# Point mutations in an antibody Fv against mouse NADH dehydrogenase [ubiquinone] 1 alpha subcomplex subunit 2

Target sequence: AAAAASRAVGAKLGLREIRVHLCQRSPGSQGVRDFIVQRYVELKKAHPNLPILIRECSEVQPKLWARYAFGQEKTVSLNNLSADEVTRAMQNVLSGKA

Starting Fv: VH: EVQLVQSGAEVKKPGSSVKVSCKASGYTFTYYAMHWVRQAPGQGLEWIGEIDPALGETKYNQKFKDRATLTVDKSTSTAYMELSSLRSEDTAVYYCAREPLFTEGRSFDVWGQGTLVTVSS VL: DIQMTQSPSSVSASVGDRVTITCKASQSISDYLAWYQQKPGKSPKLLIYKGGTLQSGVPSRFSDSGSGTDFTLTISSLQPEDFATYFCQQSYSLPLTFGGGTKVEIK

Folding the sequences together gives this model.
């Protein structure tokens, strides 16, 4: 039917939403905290229409969730990653790498 | 200024290996994936693979997975591509290329100058 | 593997001409397409990437259109520095694949 045409017109077949959970104080979230301080504004400017939800909770291990088209989701642990490694994890999600 | 500077041209015999280096400068090396792409004389471009310098992960074009090895040295900001069991059809210019940060998809915004590898007996 | 087919393989044009280059994917790649310019003896230069986004420093006479399988690169008014070979590249799935190139030559 017209599925190919509807997917082609203005539709984004990739990433729909990013969620980031972290602990405000724990050492395991230090890289995620550093990434947010250093890089978040740049990320948001590059993707102004992409929902990015950041939630700080006590005693949680940091994680990245990506929601893609057609209900697909992926999670990536950010625990004990450096800011460099968090930056790479974020770009891998943005590039569509599974 | 952002630069990728590759090692010099090499002449190799069939069956041998080559290791091409790509030294990055002017940016934070570990933030950006590095790709390798080759171009046979008068031909188009062929993707060999990618390496994530921070996470250490690699992905290869299946065509090369048994012969290509991508590595990095973070202390010198240098990426390496080694290709083994060389044949005459491996004669090409080999490029390193940087994937930009915070973009969707995989494009290459900075390229090395290329390294000619000639395989002949 | 997703095959990328470019046409024409070459085009002869004059300064000031509008030049259109096409790129066709063997399956839908959504808008995961990039365009490169390559001059003889030089490495490729990124012109346009996913979603038709112009790379910084690239003149506005370059644009693209399309999604799915059929894409075009347009040079609205050809300049002397635009004589080169142009490649498309898909990034929808691995392996990343390139079109065969289109050489734009002086008429």

The starting Fv sat on a mostly helical face of the target subunit. Heavy Phe102, in CDR-H3, lay among target Phe35, Arg39, Glu42, Leu43, Thr87 and Leu94, and its loop hydrogen-bonded to target His47 and Gln91. CDR-H1 and CDR-H2 covered target Asp84, Glu85 and Arg88, while acidic heavy-chain residues paired with Lys12 and Lys97 in the target's loops.

Every structure and outcome here came from prediction, and no binding was measured. Residues are numbered sequentially along each chain, not by an antibody scheme.

## Trial 1: heavy T103H

Heavy Thr103, in CDR-H3, made a backbone hydrogen bond to target Gln91. Judged against the starting design, T103H conferred no change in predicted binding.

His103 kept that bond, which probably explained the tolerance, since a backbone contact need not depend on the side chain. Elsewhere, heavy Gly105 gained a backbone bond to target Ser95, while heavy Phe102 lost contact with target Phe35 and Arg39. The starting design remained the running best.

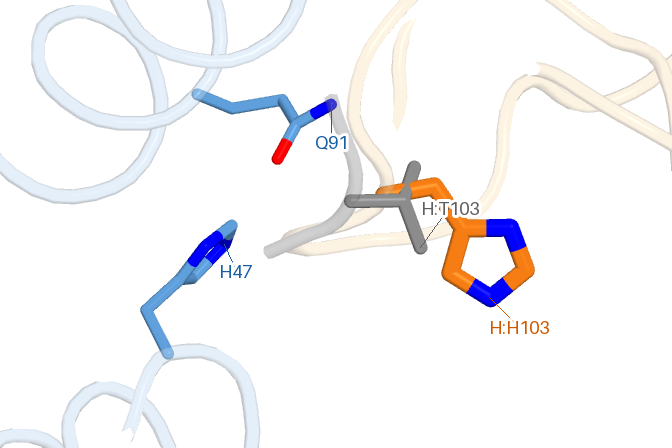
Heavy T103H near target His47 and Gln91, with the old side chain gray, the new one orange and target residues blue. Only one of the repeated predictions is pictured each time, with dashes for its possible hydrogen bonds; the description keeps to bonds found in a majority of the models.

## Trial 2: heavy L101V

Heavy Leu101, in CDR-H3, rested against target Thr87 and Gln91. L101V left the Fv a stronger predicted binder.

Val101 only grazed target Arg39, Glu42, Arg88 and Gln91, and light Tyr92 picked up a contact with target Ala11. The direct contacts did not explain the gain, though a shorter, β-branched side chain may have let the loop settle more comfortably against the helices. L101V was carried forward.

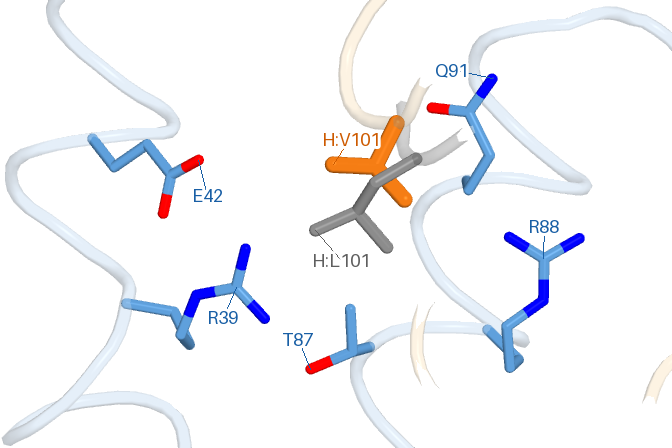
Heavy L101V with target Arg39, Glu42, Thr87, Arg88 and Gln91.

## Trial 3: heavy Y31R

Heavy Tyr31, in CDR-H1, touched target Arg39, Asp84 and Thr87, and its backbone hydrogen-bonded to target Arg88. Y31R yielded a binder predicted to grip the target slightly more firmly than the running best.

Arg31 formed a salt bridge with target Asp84 and kept the backbone bond, but it also put a positive charge beside target Arg39. That repulsion may have offset part of the benefit. Elsewhere, heavy Thr103 gained a hydrogen bond to target Gln91, and heavy Ala54 came away from target Arg88. Y31R joined L101V in the running best.

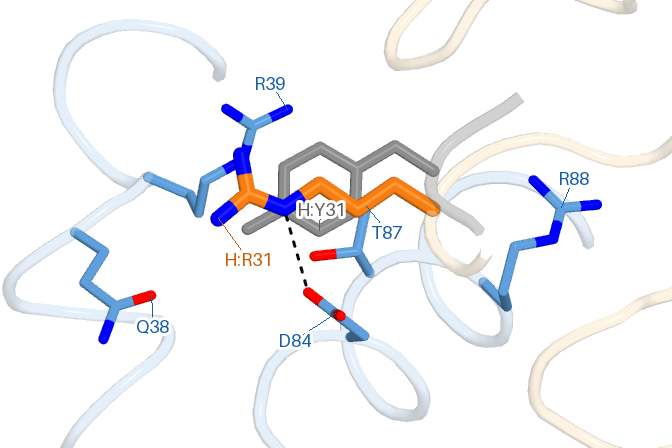
Heavy Y31R with target Gln38, Arg39, Asp84, Thr87 and Arg88.

## Trial 4: light S91N

Light Ser91, in CDR-L3, made only glancing contact with target Ser95. In terms of predicted binding, S91N put the Fv on par with the running best.

Asn91 found no lasting partner, suggesting that this side chain contributed little. Other contacts shifted both ways: light Ser30 gained a hydrogen bond to target Arg7, while heavy Pro100 lost its backbone bond to target Gln91. Serine was retained.

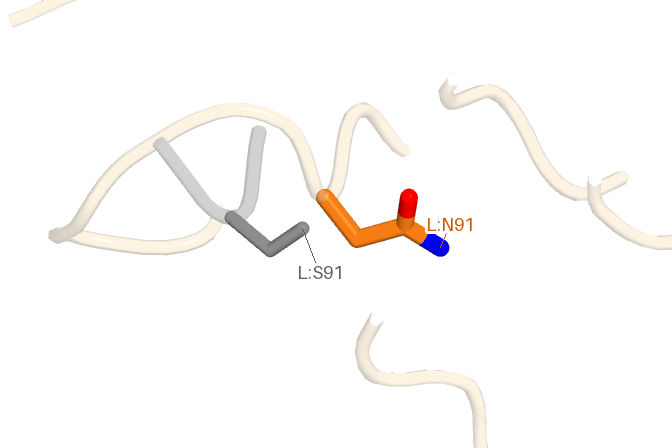
Light S91N, with no target residue near enough to be drawn.

## Trial 5: heavy P100I

Heavy Pro100, in CDR-H3, hydrogen-bonded through its backbone to target Gln91. Judged against the running best, P100I conferred greatly diminished binding in the prediction.

The mutant could not be placed reliably on the target, so its contacts could not be read. Proline restricts the backbone, and its ring plausibly held the loop in the shape that presented heavy Phe102 to the helices. The mutation was dropped.

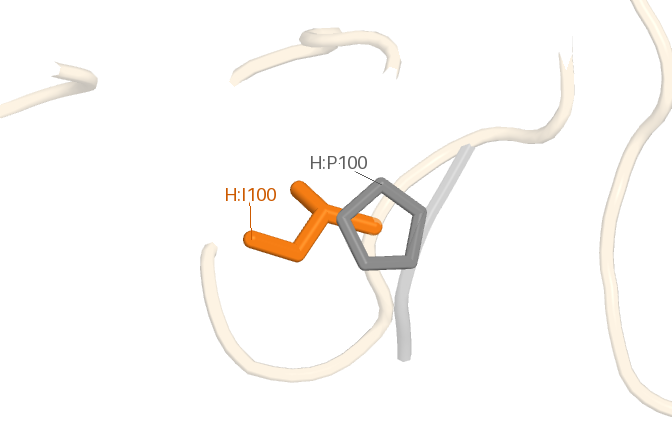
Heavy P100I, with the previous binder overlaid on the new pose.

## Trial 6: heavy R106I

Heavy Arg106, in CDR-H3, lay against target Lys97, bringing like charges together. R106I left the Fv a stronger binder as modelled.

Ile106 still touched target Lys97, and the likely gain was keeping that packing without the repulsion. The light chain also engaged target Lys12, through packing by Tyr32 and a backbone hydrogen bond from Ser91. The running best became heavy Y31R+L101V+R106I.

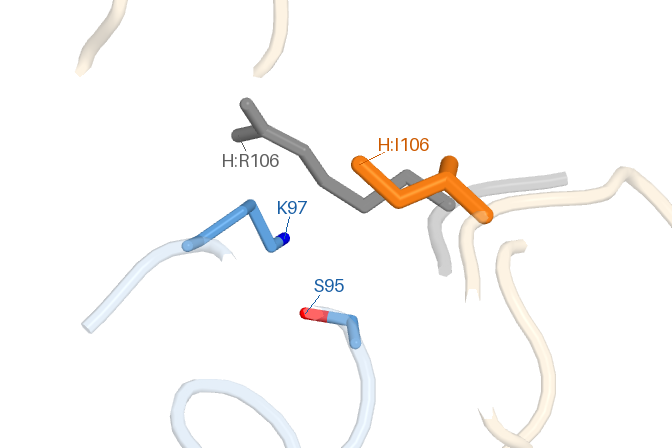
Heavy R106I with target Ser95 and Lys97.

## Trial 7: light L94F

Light Leu94, in CDR-L3, had no consistent contact with the target. L94F yielded a binder expected to hold the target just as firmly as the running best.

The larger ring reached target Lys97. That flexible lysine already had heavy-chain partners, so further packing may have been worth little. Leucine stayed.

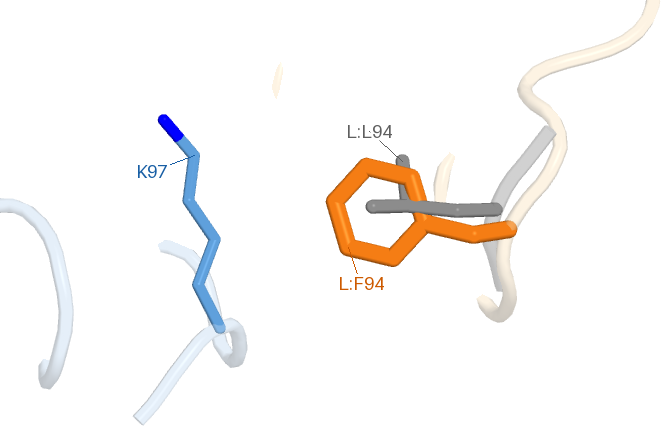
Light L94F with target Lys97.

## Trial 8: heavy I106E

Heavy Ile106 leaned on target Lys97. In terms of computed binding, I106E made the Fv inferior to the running best.

Glu106 kept that contact and formed a salt bridge with target Lys12. However, heavy Val101 lost its packing against target Thr87, and light Tyr92 traded its side-chain bond to the target Lys12 backbone for a bond between backbones. The new ion pair perhaps failed to repay the cost of stripping water from a carboxylate. With isoleucine ahead of both arginine and glutamate, the position seemed to prefer a nonpolar residue, and Ile106 was kept.

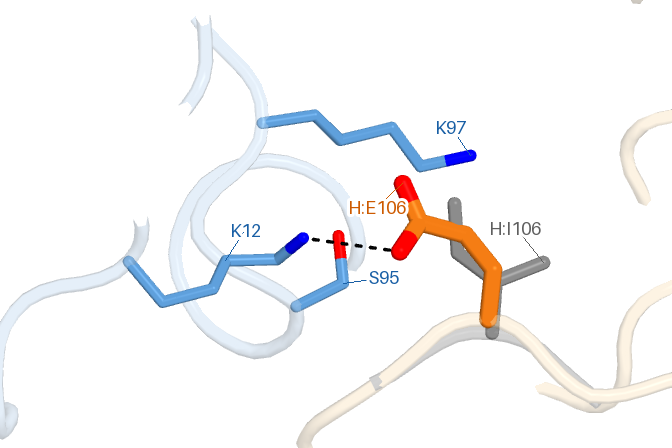
Heavy I106E with target Lys12, Ser95 and Lys97.

## Trial 9: light Y32F

Light Tyr32, in CDR-L1, packed against target Lys12. Judged against the running best, Y32F made no difference to predicted binding.

Phe32 touched target Leu13 instead. Light Ser30 gained a hydrogen bond to the backbone of target Ala8, while heavy Arg31 and Pro100 lost their backbone bonds to the target. The hydroxyl appeared dispensable, with gains and losses roughly cancelling. The mutation was not adopted.

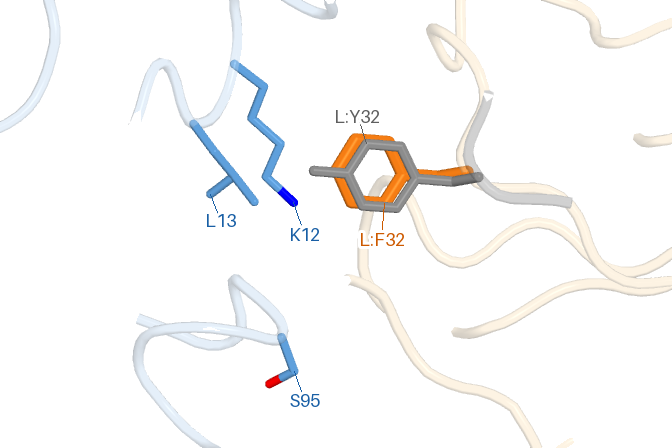
Light Y32F with target Lys12, Leu13 and Ser95.

## Trial 10: heavy A54N

Heavy Ala54, in CDR-H2, sat against target Glu85. A54N left the Fv a weaker predicted binder.

Asn54 still touched target Glu85 but added no hydrogen bond. Around it, heavy Asp52 lost packing with target Arg88, heavy Leu55 lost packing with target Glu85, and heavy Arg31 lost its backbone bond to target Arg88. The bulkier amide probably nudged these loops off the helix. Alanine was retained.

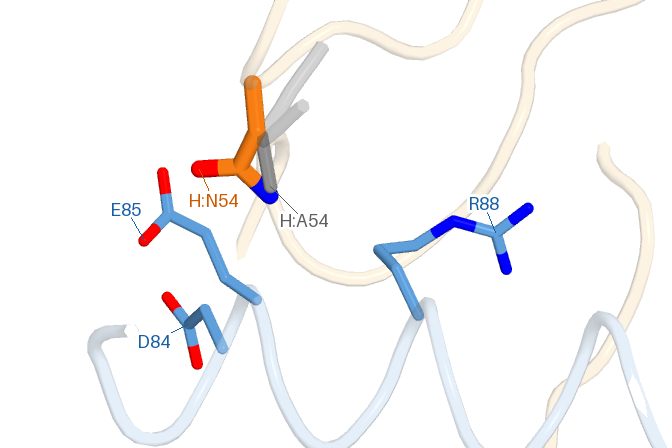
Heavy A54N with target Asp84, Glu85 and Arg88.

## Trial 11: light Y92F

Light Tyr92, in CDR-L3, lay against target Lys12 and hydrogen-bonded to it through its own backbone, while its hydroxyl bonded to the lysine's backbone. Y92F yielded a binder predicted to grip less firmly than the running best.

Phe92 kept only the packing, and light Tyr32 and Ser91 also let go of target Lys12. New light-chain contacts with target Val9 and Ala11 evidently did not compensate. The hydroxyl likely helped hold this target loop where the neighboring residues could reach it. Tyrosine stayed.

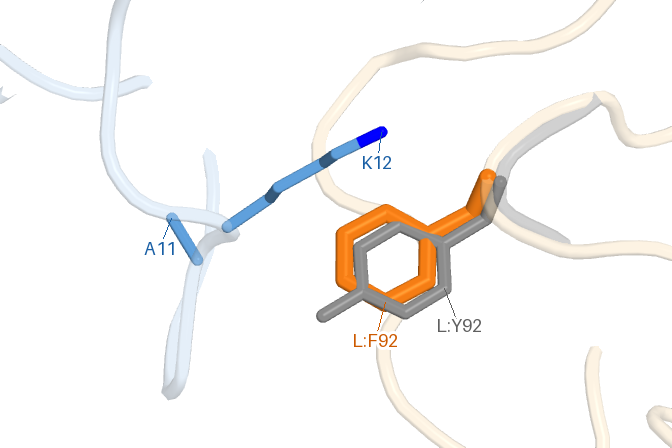
Light Y92F with target Ala11 and Lys12.

## Trial 12: heavy I106L

Heavy Ile106, resting on target Lys97, was exchanged for its isomer. In terms of modelled binding, I106L left the Fv level with the running best.

Leu106 made the same contact. Heavy Glu99 gained a salt bridge with target Arg88, and heavy Thr103 lost a hydrogen bond to target Gln91. Aliphatic character apparently mattered more here than the position of the branch. The running best was unchanged.

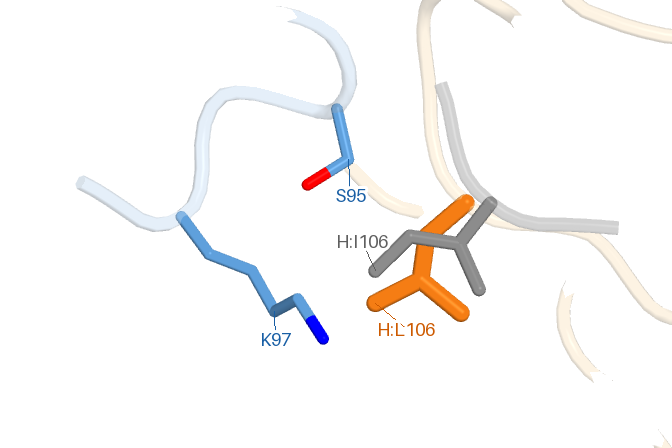
Heavy I106L with target Ser95 and Lys97.

## Trial 13: heavy E104L

Heavy Glu104, in CDR-H3, had paired with target Lys12 in the starting design, but in the running best it lay against target His47. Judged against that design, E104L conferred no change in expected binding.

Leu104 touched both target His47 and Leu94, while heavy Pro100 lost its backbone bond to target Gln91. The charge seemed unnecessary in this background, and the added hydrophobic contact brought no net benefit. The mutation was not carried forward.

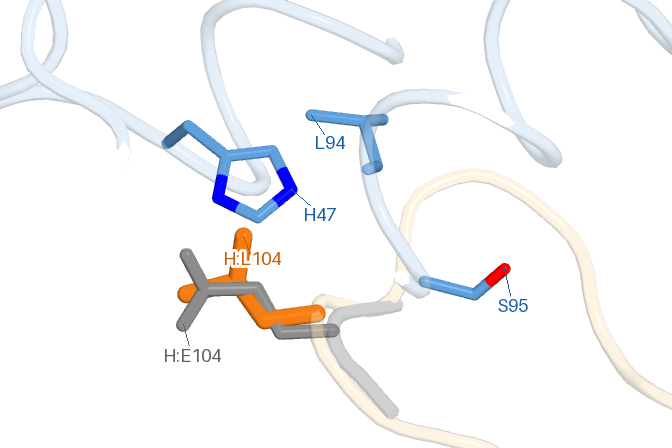
Heavy E104L with target His47, Leu94 and Ser95.

## Trial 14: heavy R31K

Heavy Arg31 packed against target Arg39 and Asp84, formed a salt bridge with the latter, and bonded through its backbone to target Arg88. R31K left the Fv a weaker binder in the prediction.

Lys31 kept the backbone bond and still touched target Asp84, but it lost the salt bridge and the packing against target Arg39, whose like charge remained close. Light Tyr92 also lost its bond to the backbone of target Lys12. Arginine's longer reach and flat guanidinium group probably supplied what charge alone could not. Arg31 was kept.

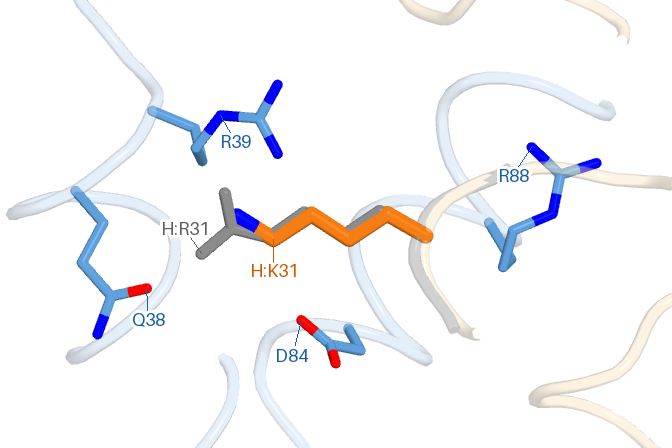
Heavy R31K with target Gln38, Arg39, Asp84 and Arg88.

## Heavy Y31R+L101V+R106I

The best design overall carried heavy Y31R+L101V+R106I with the original light chain. It was predicted to bind far better than the starting Fv, although confidence in its modelled interface was only moderate.

Final Fv: VH: EVQLVQSGAEVKKPGSSVKVSCKASGYTFTRYAMHWVRQAPGQGLEWIGEIDPALGETKYNQKFKDRATLTVDKSTSTAYMELSSLRSEDTAVYYCAREPVFTEGISFDVWGQGTLVTVSS VL: DIQMTQSPSSVSASVGDRVTITCKASQSISDYLAWYQQKPGKSPKLLIYKGGTLQSGVPSRFSDSGSGTDFTLTISSLQPEDFATYFCQQSYSLPLTFGGGTKVEIK

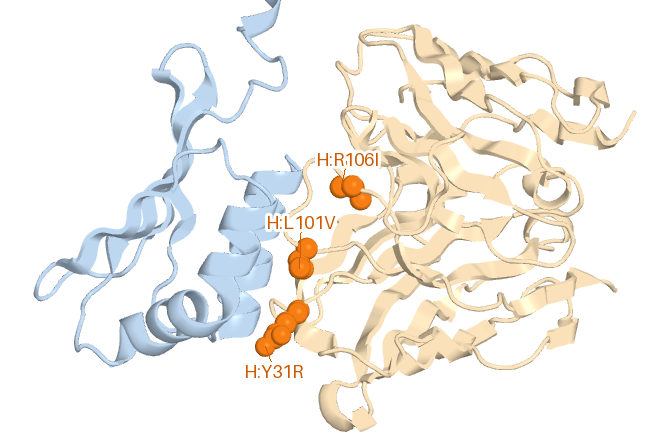
The whole final complex, with the target pale blue, the binder pale orange and the side chains of heavy Y31R+L101V+R106I as orange spheres.

## What this target wants from a binder

The predictions favored an interface centered on CDR-H3, with heavy Phe102 lodged among target Phe35, Leu43, Met90 and Leu94, and the surrounding loop hydrogen-bonded to target Gln91. Acidic residues met the target's basic ones: heavy Asp52 paired with target Arg88, and heavy Glu50 and Glu99 with target Lys97. The phenylalanine and these acids were never mutated, so their importance was inferred from contacts alone.

Among the tested heavy-chain positions, the predictions favored proline at 100, valine over leucine at 101, a small alanine at 54, and isoleucine or leucine at 106, beside target Lys97. Arginine at heavy 31, reaching target Asp84, had a slight edge over tyrosine. On the light chain, they favored Tyr92, with its hydroxyl on the backbone of target Lys12. The substitutions tried at heavy 103 and 104 and at light 32, 91 and 94 were tolerated without benefit.

The predictions weighed most heavily against replacing heavy Pro100 with isoleucine. They also disfavored either charge at heavy 106, asparagine at heavy 54, lysine in place of heavy Arg31, and removal of the light Tyr92 hydroxyl. An added contact, even a salt bridge, did not by itself ensure better predicted binding.